# Minibinder design against UPF0102 protein CLDAP_39830

The target is UPF0102 protein CLDAP_39830 from Chloroflexota.

Target sequence: MKTQDSRKQLGRAGEEMAVRALQEAGLTIVTRNWRCQAGEVDIVAQECAPDFVHGGAIRTWLVFVEVRTRRGFAYGAALESITPRKAAKMREVAHHYVQALGWNGPWRIDVVGIQMDVQGRLLSIEHIRHAVGDE

Starting binder sequence: MSITLREIVDAARRAFRRNRGQPFELDYIFPLLRRRIRADVEPLPGGRIRVTIFDSRDPFPRHVIVPEEPEQ

All structures and binding outcomes here are computed predictions, and none comes from an assay.

## 1. N19F, P23E, Y28F

Together, N19F, P23E and Y28F yield a binder predicted to grip the target far less firmly than the reference (the best design so far, here the starting binder). In the reference, binder Asn19 hydrogen bonds to the backbone of target His130, Pro23 rests on target Phe52, and Tyr28 hydrogen bonds to target Glu126. Phenylalanine can make neither bond, and glutamate brings charge to an aromatic contact. The mutant has no reliable pose, and any of these edits could be responsible.

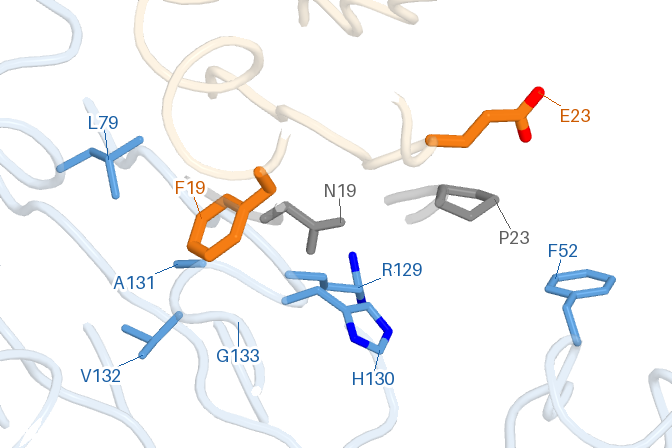
N19F and P23E near target Phe52 and His130, with old side chains in gray, new ones in orange and target residues in blue. Dashes in these pictures mark polar contacts in a single prediction; the text follows the consensus of the predictions, so the two can differ.

## 2. R20Q, L26N, P31K

With R20Q, L26N and P31K, the mutant is predicted to bind far more weakly than the reference. Binder Arg20 only grazes target Asp134 and Glu135, while Leu26 and Pro31 lie against target Ile128 and Leu122. Putting polar groups at those hydrophobic contacts is a plausible cause, but the mutant's placement is uncertain and the edits cannot be separated.

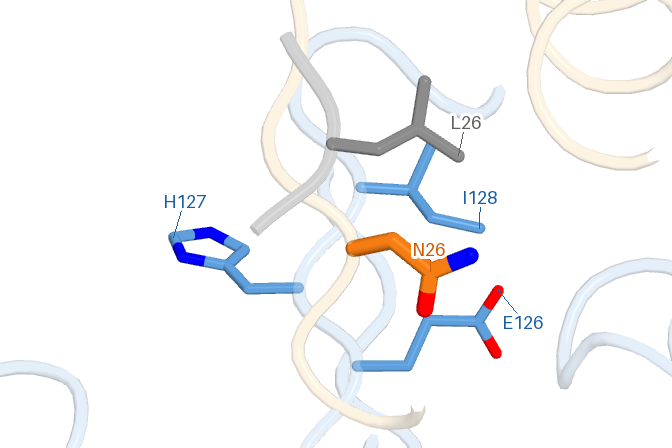
L26N beside target Glu126, His127 and Ile128, with the mutant laid onto the earlier design's pose.

## 3. R18K

R18K is predicted to weaken the interaction with the target greatly. Arg18, on the binder's first helix, leans on target Leu79 and hydrogen bonds to the backbone of Leu79 and Ile82. The lysine mutant finds no dependable pose. Since the charge is unchanged, the loss may reflect arginine's longer reach and broad, flat guanidinium group.

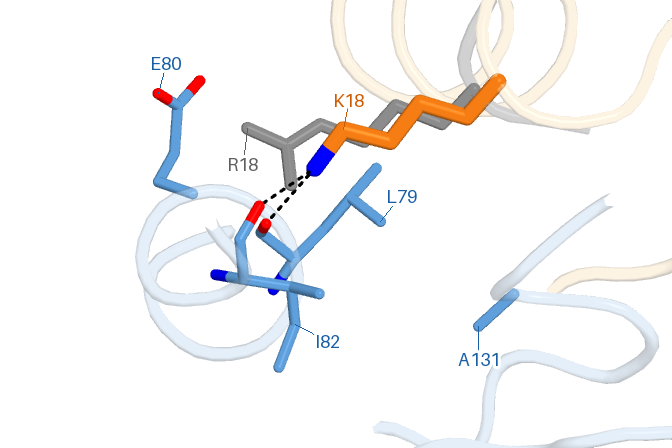
R18K near target Leu79, Glu80, Ile82 and Ala131.

## 4. A15K

According to the model, A15K likely diminishes binding by a large margin. Binder Ala15, on the same helix, lightly touches target Leu79 and Ile128. The mutant cannot be placed with confidence, but a long, charged side chain is probably a poor match for this hydrophobic patch.

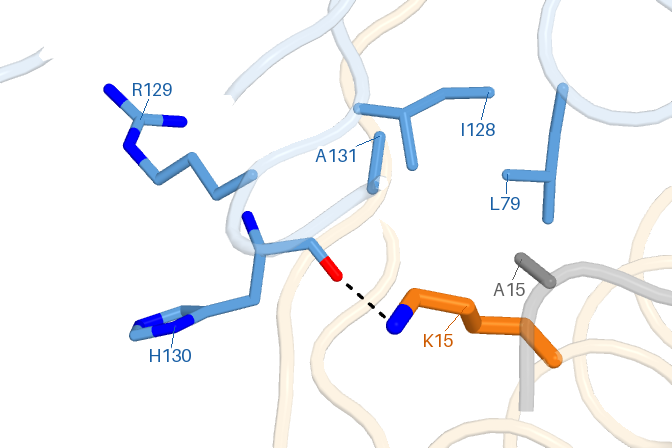
A15K near target Leu79, Ile128 and Ala131.

## 5. R18W

R18W yields a binder predicted to grip the target more firmly, and it becomes the reference. Binder Trp18 gives up arginine's side-chain hydrogen bonds and packs on target Thr83, Pro84 and Ala87 instead of Leu79. Its backbone still bonds to target Gly133. The broad indole ring appears to compensate through surface contact, so position 18 need not be charged.

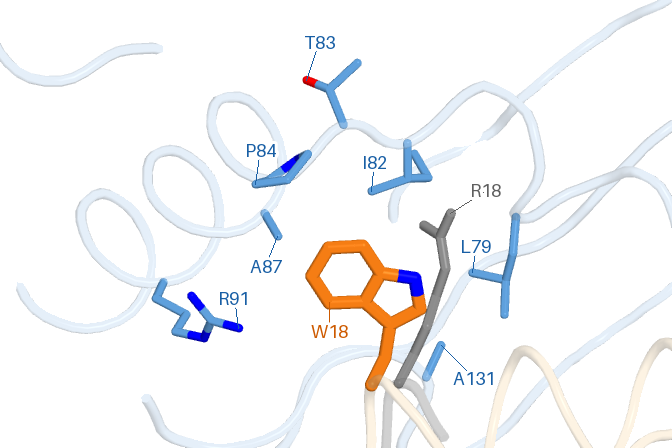
R18W near target Leu79, Ile82, Thr83, Pro84 and Ala87.

## 6. A15V, W18R, D27M

Carrying A15V, W18R and D27M, this mutant is computed to bind more strongly and takes over as the reference. Binder Val15 settles against target Leu79, which alanine only brushed. Arg18 returns to Leu79 and the backbone of target Ile82. Met27, in the binder's first strand, keeps the backbone bond to target His127 but loses aspartate's salt bridge to target Arg129.

With Arg18 restored, only A15V and D27M distinguish this design from the start. Better hydrophobic filling by valine is a reasonable explanation, though neither edit is isolated.

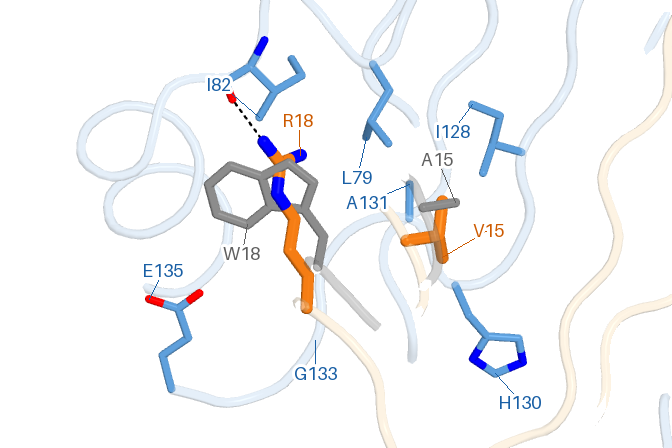
W18R and A15V near target Leu79, Ile82, Ile128 and Gly133.

## 7. E25T

In the prediction, E25T weakens the interaction with the target. Binder Glu25 lies along target Arg129 and forms a salt bridge with it, whereas the short, neutral Thr25 keeps only the backbone hydrogen bond. With methionine at binder position 27, Arg129 is left without an acidic partner on this strand, which probably explains the loss.

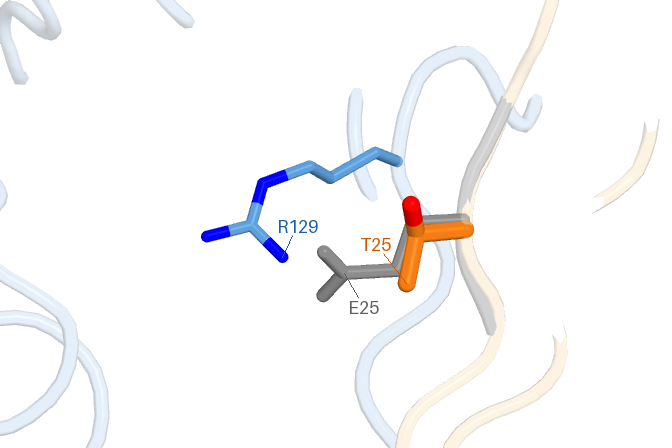
E25T beside target Arg129.

## 8. M1Q, P23R, F24N

The model suggests that M1Q, P23R and F24N together diminish binding. Binder Gln1 gains a backbone hydrogen bond to target Tyr75, and Arg23 contacts target Phe52 as proline did. Asn24 stays against target His130 and adds bonds to the backbone of Arg129 and His130. However, binder Asn19 and Gln22 lose hydrogen bonds to the target. The new bonds may not repay those losses and the removal of the Phe24 ring.

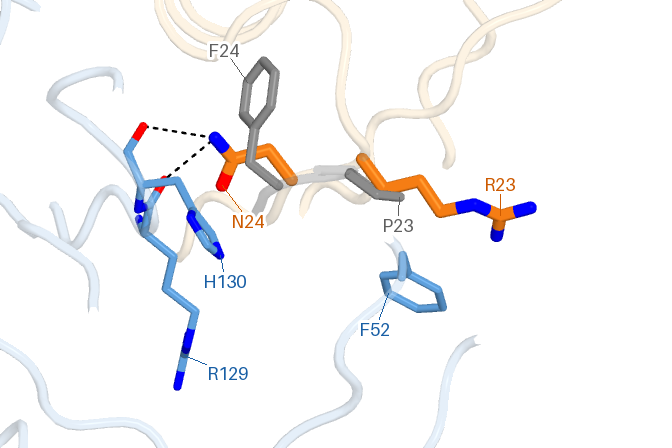
F24N and P23R near target Phe52, Arg129 and His130.

## 9. V15I, Q22E, E25I, L32D

Combining V15I, Q22E, E25I and L32D yields a binder expected to grip far less firmly than the reference. Binder Ile15 reaches target Ile128 as well as Leu79, and Asp32 makes no lasting contact where leucine made little. Binder Gln22 had hydrogen bonded to target Asp51 and the Phe52 backbone and packed on Val53, Trp61 and His130. Glu22 loses all this and sits near the like charge of target Asp134. Ile25 forfeits the salt bridge to target Arg129. These charge changes are plausible causes, though neither is isolated.

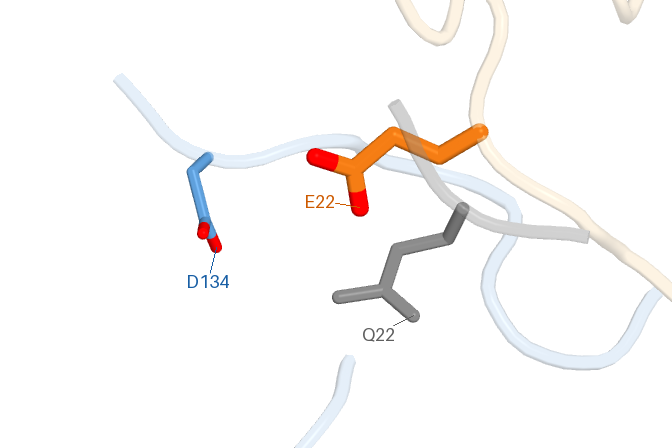
Q22E near target Asp134, with the old binder laid onto the new pose.

## 10. R14Y, V15K, F24Q

The R14Y, V15K and F24Q mutant is predicted to bind far more weakly than the reference. Binder Tyr14 still lies on target Leu79 and Glu80 but cannot form arginine's salt bridge to Glu80. Gln24 loses phenylalanine's contact with target His130. Lys15 packs on target Leu79 and Ile128 and bonds to the Arg129 backbone, yet it again brings charge to a hydrophobic patch. Each edit could contribute.

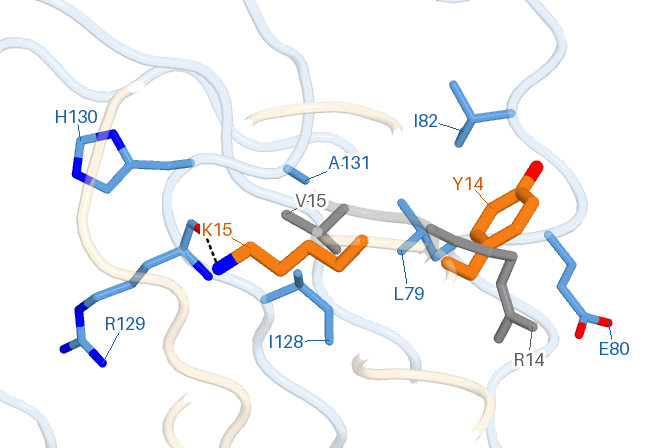
V15K and R14Y near target Leu79, Glu80, Ile128 and Arg129.

## 11. E25L, F30I, L32V

E25L, F30I and L32V are predicted to weaken the interaction sharply. Binder Leu25 packs on target Arg129 without pairing with its charge. Ile30 keeps phenylalanine's contact with target Tyr75 but not with Ser124, and Val32 has no stable contact. As with Thr25 and Ile25, the missing salt bridge is a likely factor, perhaps compounded by losing the ring at position 30.

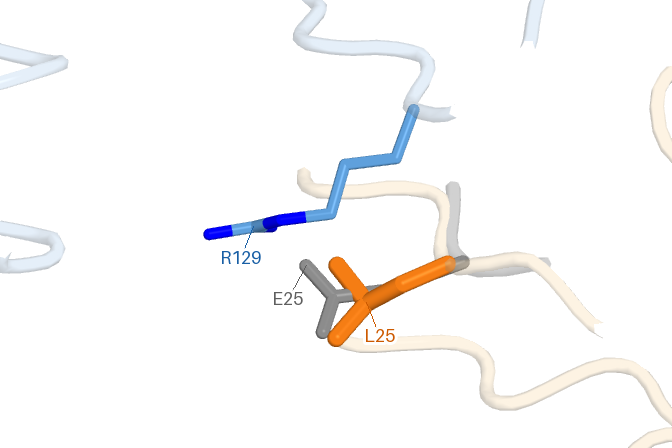
E25L beside target Arg129.

## 12. Q22L, F24Y, M27H, P31V

By the model's account, Q22L, F24Y, M27H and P31V likely cause a large drop in binding. Leucine cannot reproduce binder Gln22's hydrogen bonds to target Asp51 and Phe52. The other edits alter binder residues that meet target His130, His127 and Leu122, respectively. No trustworthy pose emerges, so the cause remains open.

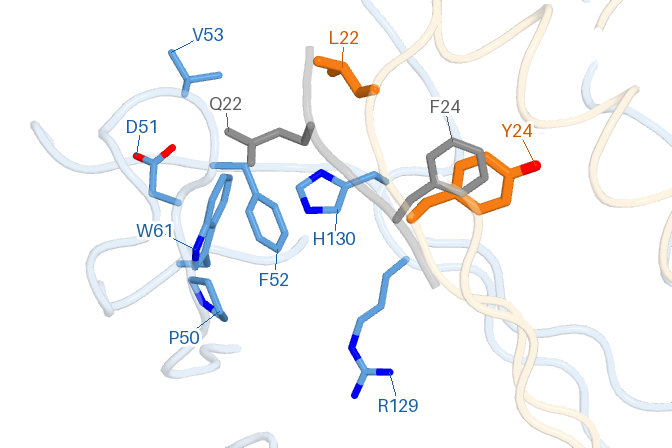
Q22L and F24Y near target Asp51, Phe52, Trp61 and His130.

## 13. F30H

F30H yields a binder with a far looser predicted grip than the reference. Binder Phe30, at the end of the first strand, packs on target Tyr75 and Ser124, while the histidine mutant has no convincing pose. This single edit suggests that aromaticity alone is insufficient, and that the site prefers a larger, less polar ring.

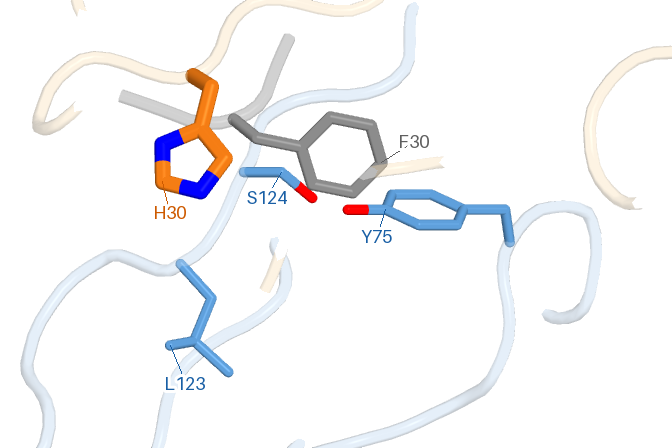
F30H near target Tyr75, Leu123 and Ser124.

## 14. R14M, F24K, Y28H

With R14M, F24K and Y28H, the mutant is computed to bind much more weakly than the reference. The edits remove binder Arg14's salt bridge to target Glu80, take the Phe24 ring off target His130, and shorten the side chain that bonds to target Glu126. The mutant's position is unresolved, and no single edit can be blamed.

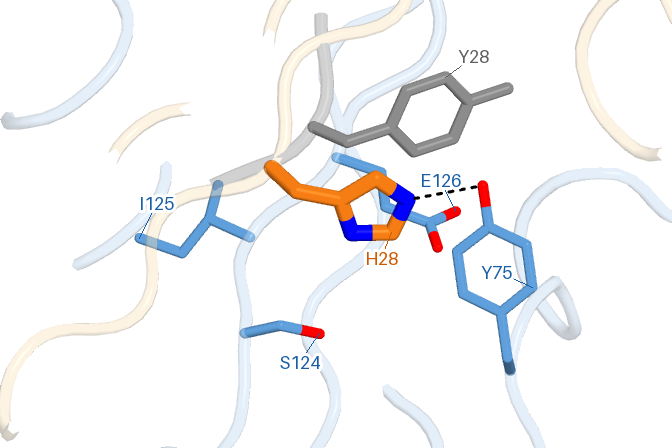
Y28H near target Tyr75, Ser124, Ile125 and Glu126.

## 15. E25T, M27E, F30Y, I49M

E25T, M27E, F30Y and I49M together are predicted to strengthen the interaction, and this mutant becomes the reference. Binder Thr25 packs on target Arg129, while Glu27 takes over the salt bridge to it. Both keep their backbone bonds. Tyr30 rests on target Ser124 but no longer on Tyr75, and position 49 stays clear of the target. Elsewhere, binder Val15 gains contact with target Ile128 and Gln22 loses its hydrogen bonds.

E25T alone was unfavorable, so it seems tolerable once position 27 supplies the acid. The gain cannot be assigned to any one edit.

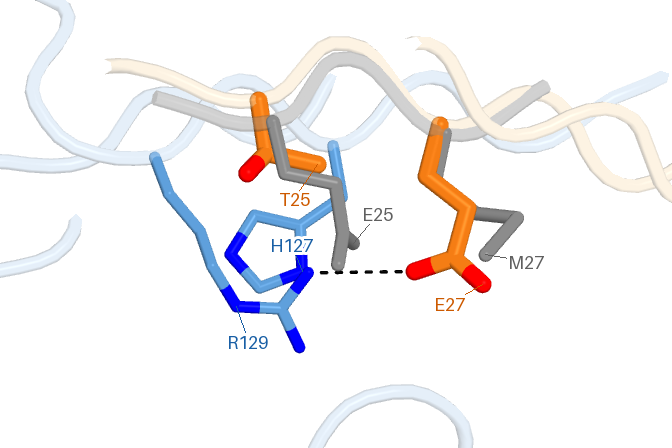
E25T and M27E beside target His127 and Arg129.

## 16. A11I

The model indicates that A11I likely has little effect on binding, and the reference is kept. Ala11, on the binder's first helix, only skims target Leu79. Isoleucine also approaches target Glu126 and Ile128 without packing firmly, and binder Arg18 loses its backbone bond to target Gly133. There seems to be room here, but little reward for filling it.

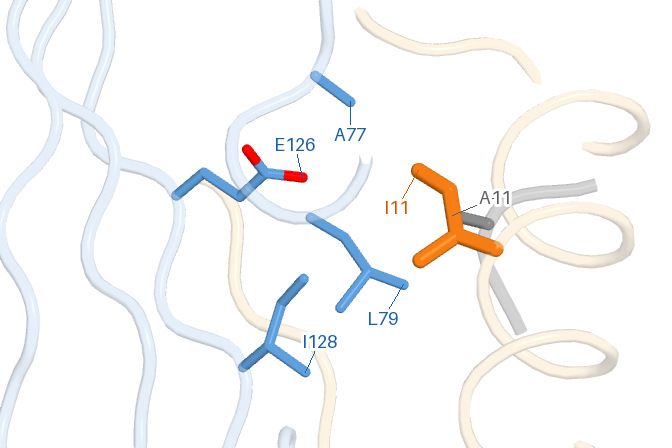
A11I near target Ala77, Leu79, Glu126 and Ile128.

## 17. F24L

F24L yields a binder predicted to hold the target less firmly than the reference. Binder Leu24 still packs on target His130, and Asn19 gains contact with it too, so the contacts alone do not explain the decline. A flat aromatic ring may simply fit against histidine better than a branched chain does.

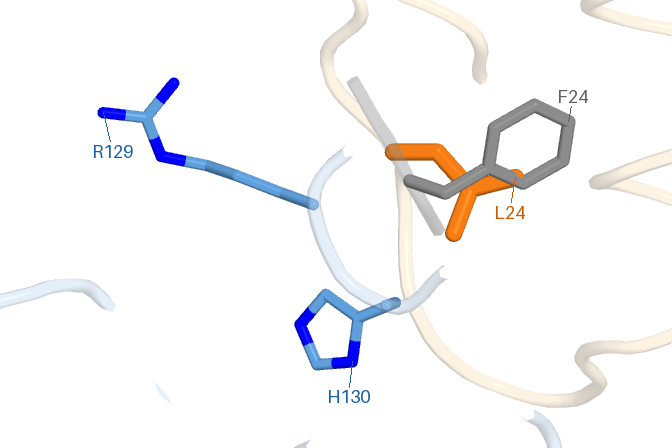
F24L beside target Arg129 and His130.

## 18. S2T, A11I, E71P

The S2T, A11I and E71P mutant is predicted to bind about as strongly as the reference, which stays in place. Binder Thr2 loses serine's backbone bond to target Tyr75, but Ile3 picks one up. Ile11 now packs on target Tyr75 and Gly76, and position 71 remains off the interface. The added contacts around Tyr75 bring no evident benefit.

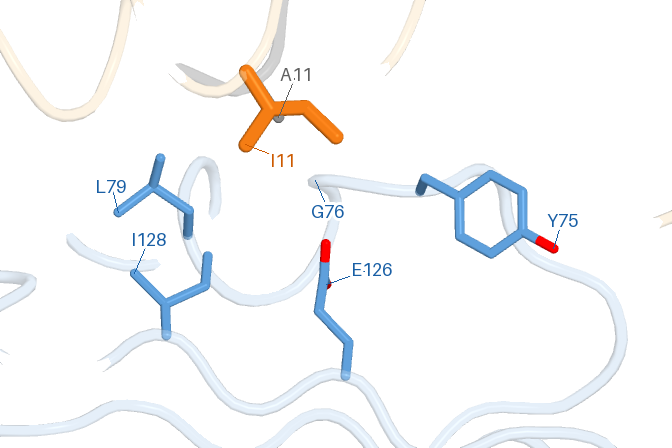
A11I near target Tyr75, Gly76 and Leu79.

## 19. S2T

S2T on its own is predicted to leave the interaction essentially unchanged, and it is not carried forward. Binder Thr2 has no persistent target contact, whereas serine bonded through its backbone to target Tyr75. That bond at the binder's N-terminus therefore appears dispensable.

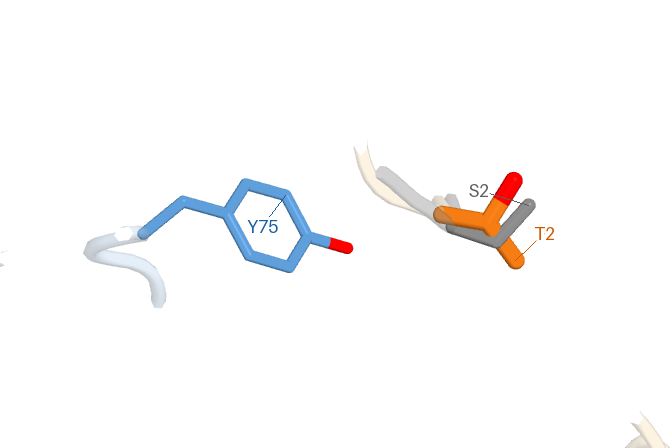
S2T near target Tyr75.

## What the predictions favor

The best design overall is mutant 15, which differs from the start by A15V, E25T, D27E, F30Y and I49M. It has a confidently modelled interface and is predicted to bind far better than the starting binder.

Final binder sequence: MSITLREIVDAARRVFRRNRGQPFTLEYIYPLLRRRIRADVEPLPGGRMRVTIFDSRDPFPRHVIVPEEPEQ

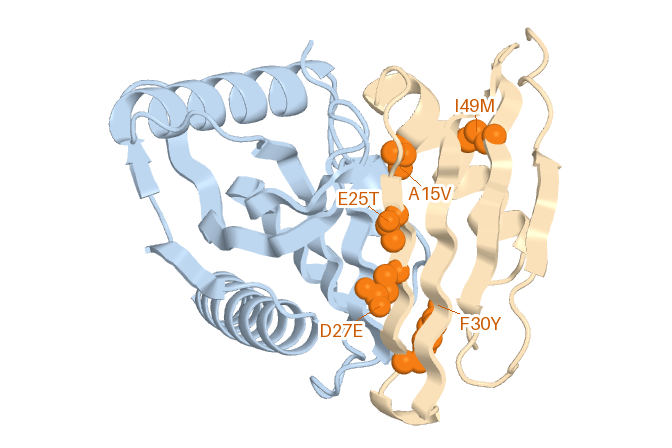
The whole final complex, with the target in pale blue, the binder in pale orange and side chains that differ from the start as orange spheres.

The predictions favor a binder strand paired with the target's strand, with backbone bonds from binder positions 25, 27 and 29 to target Arg129, His127 and Ile125. They favor an acid at 25 or 27 to meet Arg129, phenylalanine at 24 against target His130, and phenylalanine or tyrosine at 30 beside target Ser124. Binder Leu26 on target Ile128, Tyr28 on Glu126, Pro31 on Leu122, Pro23 on Phe52 and Asn19 at the His130 backbone are retained, though they were only changed alongside other edits.

On the binder's helix, the model favors a compact hydrophobic residue such as valine at 15, facing target Leu79 and Ile128. Position 18 accepts arginine, which bonds to the target backbone at Ile82, or tryptophan, which packs around target Pro84. Binder Arg14 stays against target Glu80, while positions 2 and 11 tolerate the edits tried.

The predictions argue against lysine at binder positions 15 or 18, leucine at 24, histidine at 30, and leaving target Arg129 without an acidic partner. Less certainly, they also disfavor an acid at binder position 22 near target Asp134.